Antibody substitutions against a peptidase M15A domain

The target is Peptidase M15A C-terminal domain-containing protein: MKGGVYRMLTKYFTIKELSHSDTAVARGIDNTPTGEVVHNLTELVENVLDPLREKYGKPIRVSSGYRSAVLNRSVNGATSSQHLLGQAADITVGSKEGNRRLFEIIRKELPFDQLIDEKDFSWVHVSFRTGKNRKQVLKL

The starting antibody Fv, with heavy (H:) and light (L:) chains each numbered sequentially: VH: QVQLVQSGAEVKKPGSSVKVSCKASGYTFTGYGISWVRQAPGQGLEWIGGIIVLISLINYNAKFQGRVTITVDKSTTTAYMELSSLRSEDTAVYFCARVTMGDHAKGMDVWGQGTTVTVSS VL: DIQMTQSPSSLSASVGDRVTITCKASQSVRKFLAWYQQKPGKAPKFLIYAAKYLQSGVPDRFSGSGSGTDFTLTISSLQPEDFATYFCQQLYTYPTTFGQGTKLEIK

Here is the predicted structure of the unmutated complex.
């Protein structure tokens, strides 16, 4: 039992999954989250990703969650990216139509800080900040 | 209310150092970055460096690398910028600014009032 | 480093005019582009993020457009409080860099 407050923290998604990066493995980059980042990832999973998976009803792939500073630079991530803080995930179901559905479920039904349509639903970026969500919706 | 309050004006001699403080209030300090930006008289804005407070990630403009140190004190919610080996061309207004965290929705949304640093012989 | 070049360096306009200010990057910054307004003796004020989105509290007469290397700030109908210097900033790579500024003066 994780978290010490007896709640289900990860029904469908794990911290290990949110910190895994094929790029980090390929380039020998340590992408291990610590302390406050683990807390933030837990909040993202509990409030956004697990509920989303339940509402969507099918597996959702996390292509990027936590990024260390070295990893973020390696993938040309934003300099002030919420991935650096464990507050964001890039997700996909492998199709633009499915990703559009993920986007609309989050927008209409779930809490979020940023929700970003990336490259015409090629993937979805979602972030969460406890008590400080901006509810920003962006298209790139 | 969200506020950044900087220390007062400084007059310095070449070769000395200056340390400017930036006291943050009205928000969760660790939820944002702090950047330092300067503006020489009649000139544009120049980024000096910044820190992502939660993870203590510091980046400097290479132009200032070796002369600048950015620190934070989380207990007093205060950021500091120290610039050493001062020259006359370092005469400027020095601003601290809060950096929003985010992908694509980022910028310097709250600024301190500025600290005038004058370097003269 | 990515250089940001604004045009024009200054311009004169009257209340009610439509004004366009451009910002050109030396290489693509995608949509990582912000706009600021600065009045004399004051700190800059954040206006626009991600090239086109208005910061909260910014009047809708301000708009931004562009991506890659070419960006535009437009004020659709100038008000007396809009006379200021405007800066663009790229936030794509370190060091983050500003344009040299465009001074907008009353005619």
């Amino acid at each position: 039992m994780k978290g010490g407050v007896y709640r289900m923290l990860t029904k469908y998604f794990t911290i290990k999954e949110l910190s895994h990066s094929d790029t980090a493995v390929a380039r020998g980059i340590d992408n291990t989250p610590t302390g406050e980042v683990v807390h933030n990832l837990t909040e993202l999973v509990e409030n956004v990703l697990d509920p989303l998976r339940e509402k969507y009803g099918k597996p959702i792939r996390v292509s990027s969650g936590y990024r260390s500073a070295v990893l973020n630079r390696s993938v040309n991530g934003a300099t002030s990216s919420q991935h650096l803080l464990g507050q964001a995930a890039d997700i996909t179901v492998g199709s633009k139509e499915g990703n559009r559905r993920l986007f609309e479920i989050i927008r209409k039904e779930l809490p979020f800080d940023q929700l970003i349509d990336e490259k015409d639903f090629s993937w979805v970026h979602v972030s969460f900040r406890t008590g400080k969500n901006r509810k920003q919706v962006l298209k790139l | 209310q969200v506020q950044l309050v900087q220390s007062g004006a400084e007059v310095k001699k070449p070769g000395s150092s200056v340390k400017v403080s930036c006291k943050a209030s009205g928000y969760t300090f660790t939820g944002y970055g702090i950047s330092w930006v300067r503006q020489a008289p009649g000139q544009g804005l120049e980024w000096i460096g910044g820190i992502i407070v939660l993870i203590s990630l510091i980046n400097y403009n290479a132009k200032f690398q070796g002369r600048v140190t950015i620190t934070v004190d989380k207990s007093t919610t205060t950021a500091y910028m120290e610039l050493s080996s001062l020259r006359s061309e370092d005469t400027a207004v020095y601003f601290c600014a809060r950096v929003t965290m985010g992908d694509h929705a980022k910028g310097m949304d709250v600024w301190g009032q500025g600290t005038t640093v004058t370097v003269s012989s | 480093d990515i250089q940001m070049t604004q045009s024009p360096s200054s311009l004169s306009a009257s209340v009610g005019d439509r004004v366009t200010i451009t910002c050109k990057a030396s290489q693509s910054v995608r949509k990582f582009l912000a706009w600021y307004q600065q009045k004399p003796g004051k700190a800059p004020k954040f206006l626009i993020y991600a090239a086109k989105y208005l910061q909260s509290g910014v009047p809708d007469r301000f708009s931004g457009s562009g991506s890659g290397t070419d960006f535009t700030l437009t004020i659709s109908s100038l008000q007396p409080e809009d006379f200021a210097t405007y800066f663009c900033q790229q936030l794509y790579t370190y060091p983050t860099t500003f344009g040299q500024g465009t001074k907008l003066e009353i005619k």

All structures and outcomes here are computed predictions, and none has been measured in an experiment.

1. L:Arg30, in CDR-L1, just grazes target Asn76. Would the L:Arg30 to His variant be preferred over the starting design, our incumbent? Result: No, the incumbent is predicted to bind far better. The variant cannot be placed reliably on the target, and so faint an original contact does not explain so large a loss.

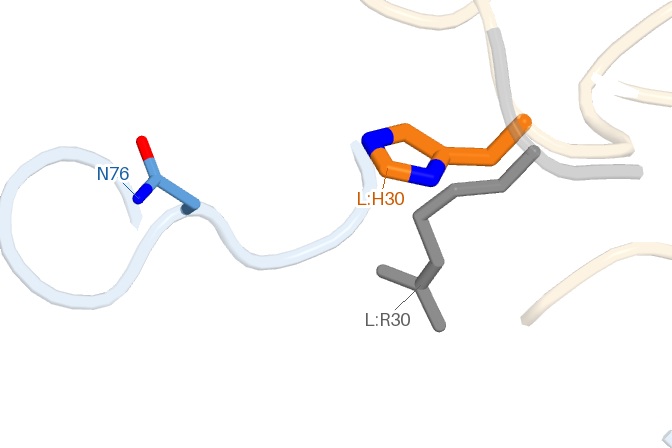
L:Arg30 to His beside target Asn76, with the old side chain gray, the new one orange and the target blue. Dashes in these pictures mark polar contacts in a single prediction; the description keeps to bonds found in a majority of the models.

2. H:Leu57, in CDR-H2, rests against Ala69 in a target helix. Does H:Leu57 to Val improve binding? Result: No, predicted binding worsens. Valine still meets Ala69, but the shorter side chain may fit less snugly.

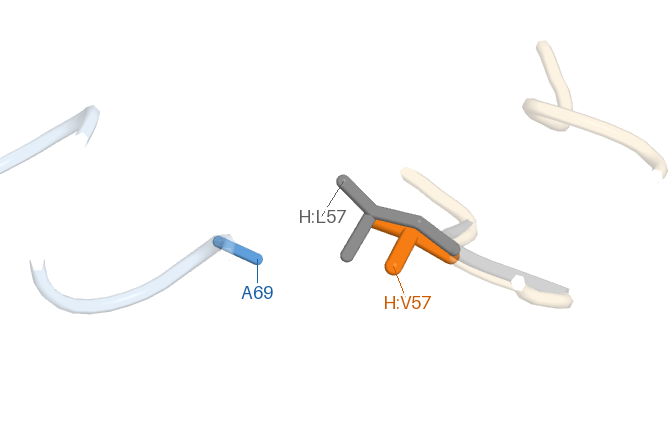
H:Leu57 to Val beside target Ala69.

3. H:Gly102, in CDR-H3, forms a backbone-to-backbone hydrogen bond with target Ser80. Should we worry that H:Gly102 to Gln might wreck binding? Result: Yes, binding is predicted to worsen sharply. No dependable bound structure emerges. Backbones this close probably leave little room for a side chain, or the loop may need a bend that glycine allows.

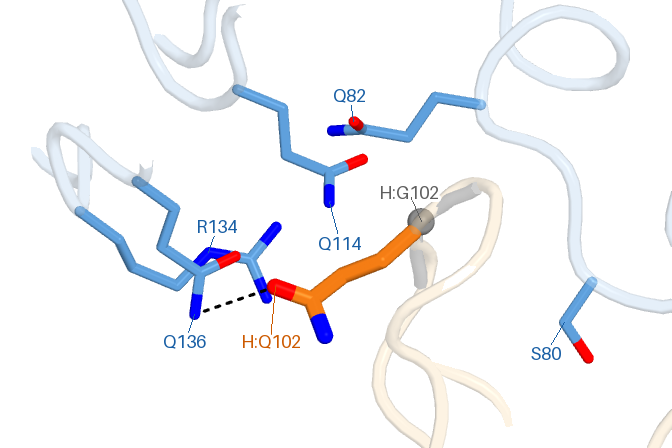
H:Gly102 to Gln among target Ser80, Gln82, Gln114, Arg134 and Gln136.

4. H:Gly31, in CDR-H1, lightly brushes target Arg129. How does affinity change with H:Gly31 to Lys? Result: Predicted affinity falls steeply. The antibody's placement becomes uncertain, so we can only infer that a long, positive side chain is unwelcome near an arginine.

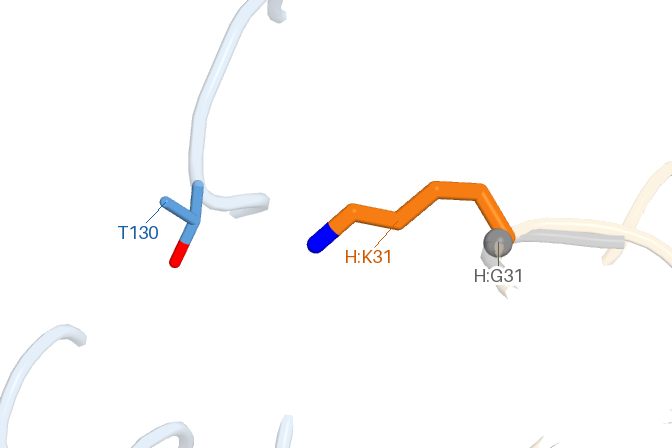
H:Gly31 to Lys beside target Thr130.

5. L:Tyr94, in CDR-L3, lies against target Thr79 and hydrogen-bonds to its backbone. Does the L:Tyr94 to Phe variant lose affinity? Result: Probably, though the predicted loss is uncertain. The ring stays against Thr79, but the bond goes with the hydroxyl, a plausible cost. Elsewhere, H:Ile55 meets target Leu84, while H:Asp103 meets target Ala78 and loses its bond to the target's Gln82 backbone.

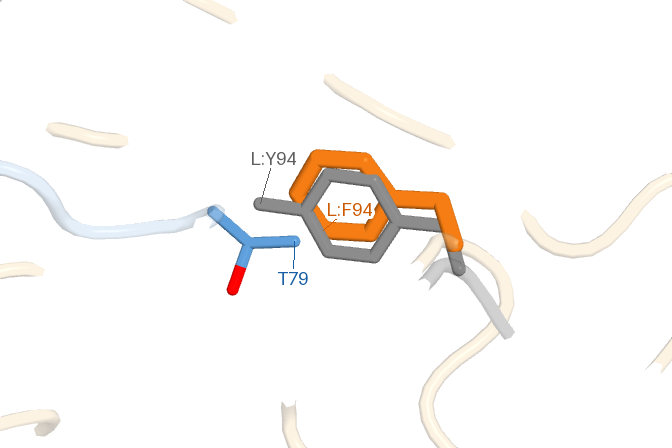
L:Tyr94 to Phe beside target Thr79.

6. H:Asp103, in CDR-H3, sits against target Ser81 and His125. It hydrogen-bonds to Ser81 and the target's Gln82 backbone, and through its own backbone to target Gln114. Does H:Asp103 to Val make the antibody less effective at binding? Result: Yes, far less effective, by prediction. No trustworthy complex is found. Valine's branched, nonpolar side chain presumably cannot satisfy these polar partners.

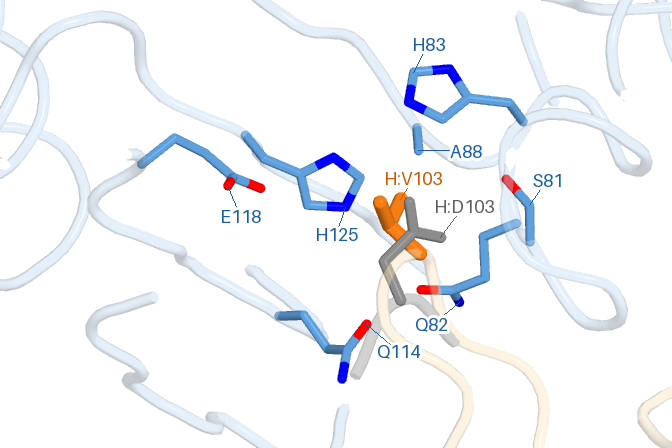
H:Asp103 to Val among target Ser81, Gln82, His83, Ala88, Gln114, Glu118 and His125.

7. H:Ile55, in CDR-H2, skims target Val37, Leu84 and Leu85. Would the H:Ile55 to Tyr variant be preferred over the incumbent? Result: No, the incumbent is expected to bind far better. The variant finds no convincing position, perhaps because tyrosine is too bulky, and its tip too polar, for this hydrophobic patch.

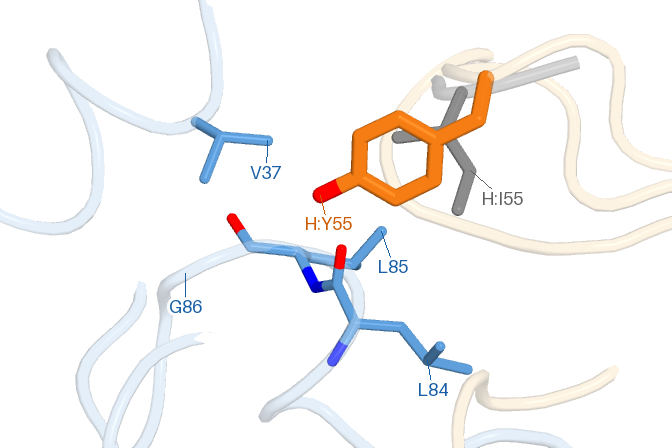
H:Ile55 to Tyr, overlaid on the earlier design's bound structure, with target Val37, Leu84, Leu85 and Gly86.

8. Return to L:Tyr94, whose ring and hydroxyl both engage target Thr79. Does L:Tyr94 to Ser improve binding? Result: No, modelled binding is worse. Serine makes no lasting target contact, and the backbone of L:Leu91 loses its hydrogen bond to Thr79. A hydroxyl seems of little use without the ring's reach.

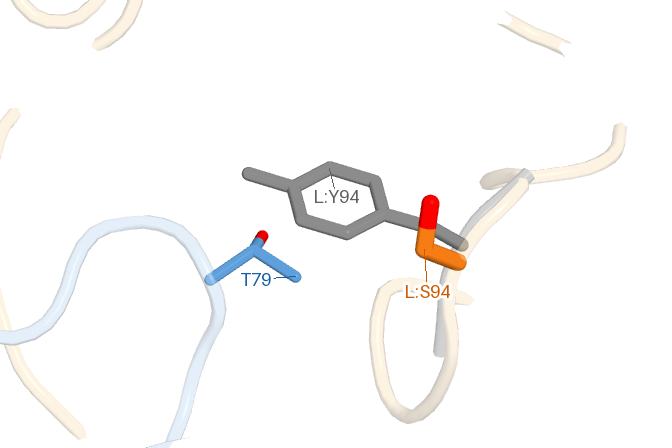
L:Tyr94 to Ser beside target Thr79.

9. L:Thr96, in CDR-L3, has no consistent contact with the target. Should we worry that L:Thr96 to Trp might wreck binding? Result: No, it is predicted to enhance binding, and the variant becomes the incumbent. Tryptophan presses against target Thr79 and hydrogen-bonds to it. The large indole, with its NH donor, likely spans a gap that threonine could not.

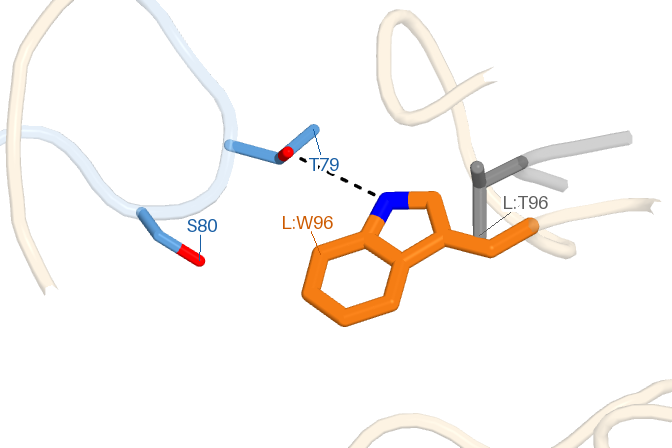
L:Thr96 to Trp beside target Thr79 and Ser80.

10. H:Met101, in CDR-H3, lies across target Ser80 and Leu85, and its backbone hydrogen-bonds to target Arg134. How does affinity change with H:Met101 to Ile? Result: Predicted affinity falls a long way. Isoleucine keeps Leu85 and Arg134 but trades Ser80 for target Gln82, and the H:Ala105 backbone loses its own bond to Arg134. New contacts, H:Ile55 against target Leu85 and L:Tyr53 bonding to the target's Lys139 backbone, do not compensate. A branched side chain probably cannot follow methionine's slender, flexible path.

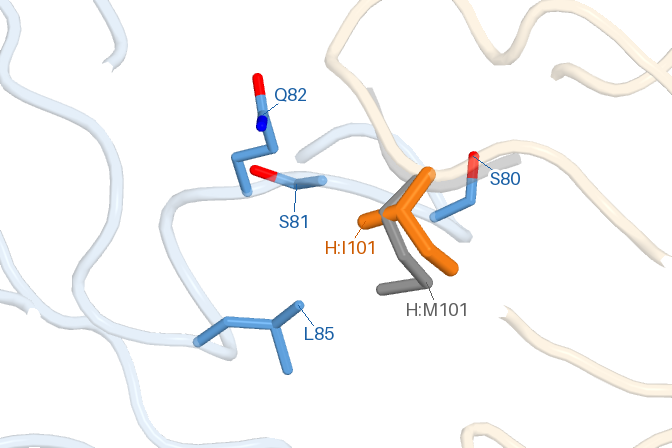
H:Met101 to Ile among target Ser80, Ser81, Gln82 and Leu85.

11. H:Lys106, in CDR-H3, hydrogen-bonds to target Thr79 and leans on target Ser80. Does the H:Lys106 to Glu variant lose affinity? Result: No, it gains predicted affinity and becomes the incumbent, retaining L:Trp96. Glutamate keeps the Ser80 contact, and H:Ile55 settles against target Leu84. Yet lysine's bond to Thr79 is gone, as is the bond from the H:Ala105 backbone to target Arg134, so the contacts do not readily explain the gain. Negative charge may suit these surroundings better.

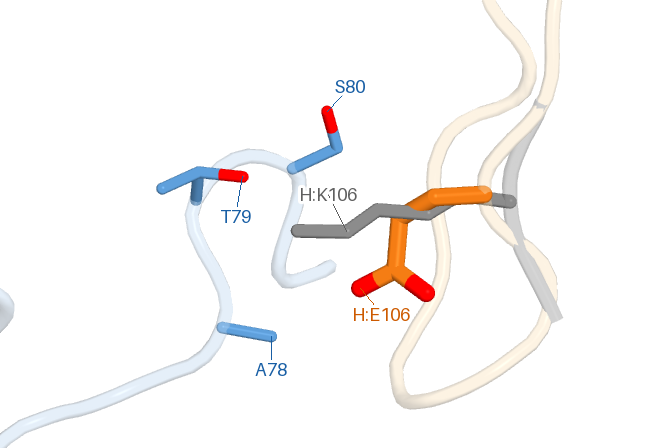
H:Lys106 to Glu beside target Ala78, Thr79 and Ser80.

12. L:Phe32, in CDR-L1, rests on target Ala78. Does L:Phe32 to Tyr make the antibody less effective at binding? Result: No, it is predicted to be about equally effective, and the incumbent stays. The Ala78 contact survives, although H:Asp103 loses its bond to the target's Gln82 backbone. The shared ring seems to be what matters.

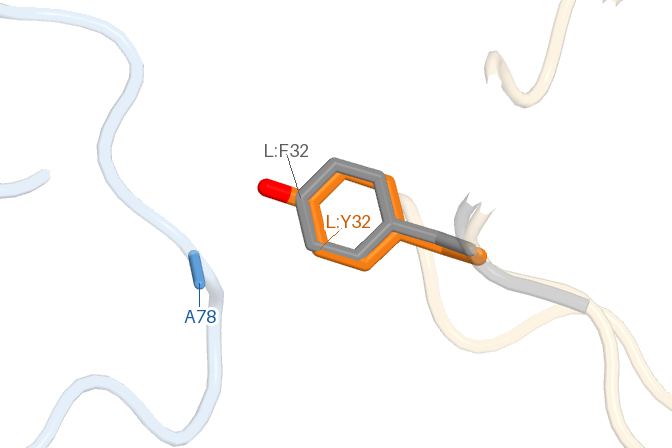
L:Phe32 to Tyr beside target Ala78.

13. L:Thr93, in CDR-L3, makes only glancing contact with target Thr79. Would the L:Thr93 to Ser variant be preferred over the incumbent? Result: No, predicted binding is about the same, so threonine stays. Serine is just as peripheral, suggesting that the methyl group contributes little.

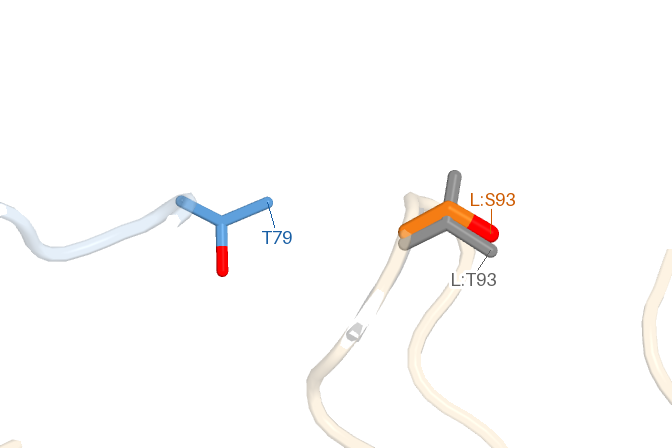
L:Thr93 to Ser beside target Thr79.

14. Consider again H:Met101, with its side chain on target Ser80 and Leu85 and its backbone bonded to target Arg134. Does H:Met101 to Gly improve binding? Result: No, computed binding is far worse. Only the backbone bond remains, and H:Asp103 loses its packing against target Ser81 and its bond to the target's Gln82 backbone. H:Tyr32 and H:Thr100 gain contacts with target Arg129, and L:Tyr53 with target Lys139, without making up the loss. Taken with step 10, this suggests that methionine's particular shape helps seat the loop.

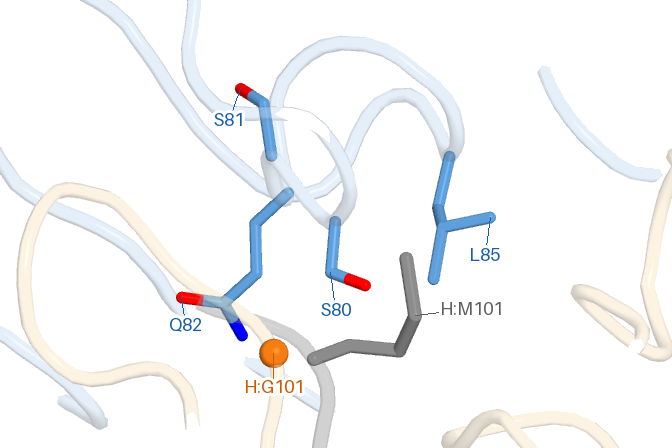
H:Met101 to Gly among target Ser80, Ser81, Gln82 and Leu85.

15. L:Tyr94 still touches target Thr79 and bonds to its backbone. Should we worry that L:Tyr94 to Asn might harm binding? Result: Yes, binding is predicted to worsen. Asparagine keeps no stable hold on the target, and H:Ile55 slips from target Leu84, though L:Tyr53 gains a bond to the target's Lys139 backbone. As in step 8, a small polar side chain apparently cannot replace the ring.

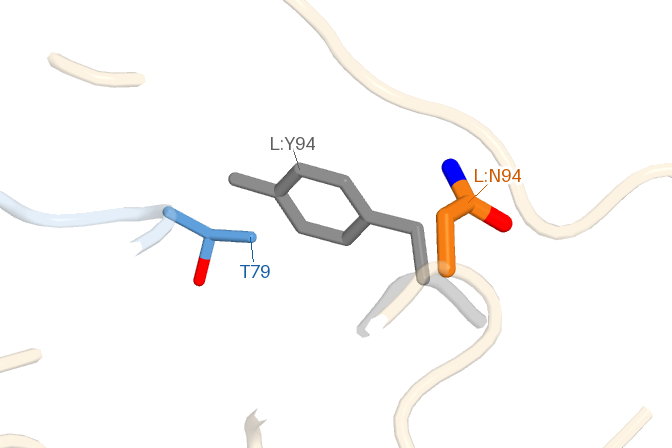
L:Tyr94 to Asn beside target Thr79.

16. H:Asp103 engages target Ser81, Gln82, Gln114 and His125. How does affinity change with H:Asp103 to Tyr? Result: Predicted affinity falls. Tyrosine keeps Gln114 and His125, reaches target Ile116, Glu118 and Leu140, and hydrogen-bonds to Glu118, but gives up Ser81 and Gln82. The H:Gly102 backbone switches from target Ser80 to Gln82, H:His104 leaves Leu140, H:Ile52 meets Ser80, and H:Ala105 bonds backbone-to-backbone with target Thr79. The ring seems to fit only by rearranging the loop and, like valine, does not reproduce aspartate's polar bonds.

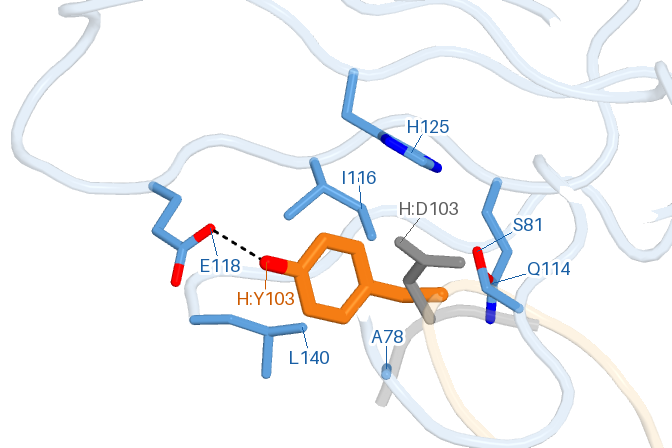
H:Asp103 to Tyr among target Ala78, Ser81, Gln114, Ile116, Glu118, His125 and Leu140.

17. L:Tyr92, in CDR-L3, scarcely reaches target Thr79. Does the L:Tyr92 to Asp variant lose affinity? Result: No, it gains predicted affinity and becomes the incumbent. Aspartate has equally little contact with Thr79, but L:Arg30 now hydrogen-bonds to the target's Asn76 backbone. The benefit may be indirect, with the carboxylate helping to orient that arginine.

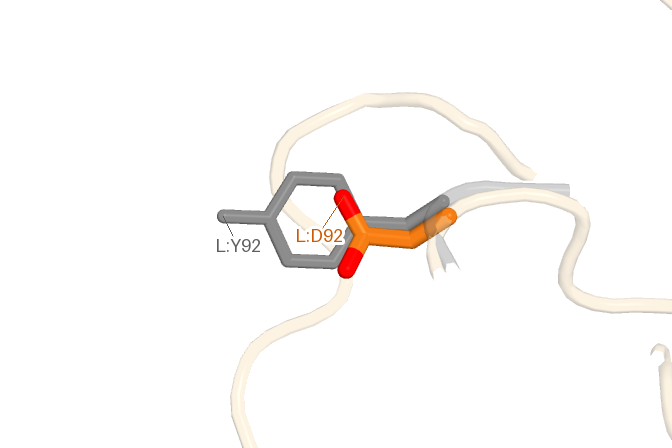
L:Tyr92 to Asp, with no target residue near enough to be drawn.

The best design overall carries the substitutions L:Thr96 to Trp, H:Lys106 to Glu and L:Tyr92 to Asp. Its interface is modelled with confidence, and it is predicted to bind far better than the starting design.

Its sequence: VH: QVQLVQSGAEVKKPGSSVKVSCKASGYTFTGYGISWVRQAPGQGLEWIGGIIVLISLINYNAKFQGRVTITVDKSTTTAYMELSSLRSEDTAVYFCARVTMGDHAEGMDVWGQGTTVTVSS VL: DIQMTQSPSSLSASVGDRVTITCKASQSVRKFLAWYQQKPGKAPKFLIYAAKYLQSGVPDRFSGSGSGTDFTLTISSLQPEDFATYFCQQLDTYPWTFGQGTKLEIK

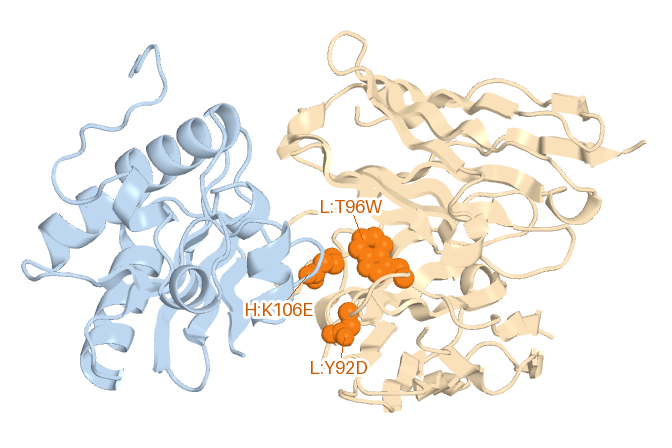
The whole final complex, with the target pale blue, the antibody pale orange and the side chains that differ from the start as orange spheres.

What, then, does this target want from a binder? The predictions favor a close fit around its loop from Asn76 to Ser81 and the helix that follows. In CDR-H3, they favor flexible methionine at H:101, glycine at H:102, hydrogen-bonding aspartate at H:103, and glutamate over lysine at H:106. Aliphatic H:Ile55 and H:Leu57 suit the target's helices at Leu84 and Ala69.

On the light chain, the predictions favor aromatic rings: tryptophan at L:96 and tyrosine, probably ahead of phenylalanine, at L:94, both against target Thr79, with either phenylalanine or tyrosine at L:32 against target Ala78. At the rim, they favor arginine at L:30 and aspartate at L:92, while L:93 accepts threonine or serine.

They weigh against small polar residues at L:94, a branched or missing side chain at H:101, trading away the carboxylate at H:103, shortening H:57, and added bulk at H:31, H:55 or H:102. Even positions that hardly meet the target, such as L:30 and H:31, can carry a large predicted cost when changed.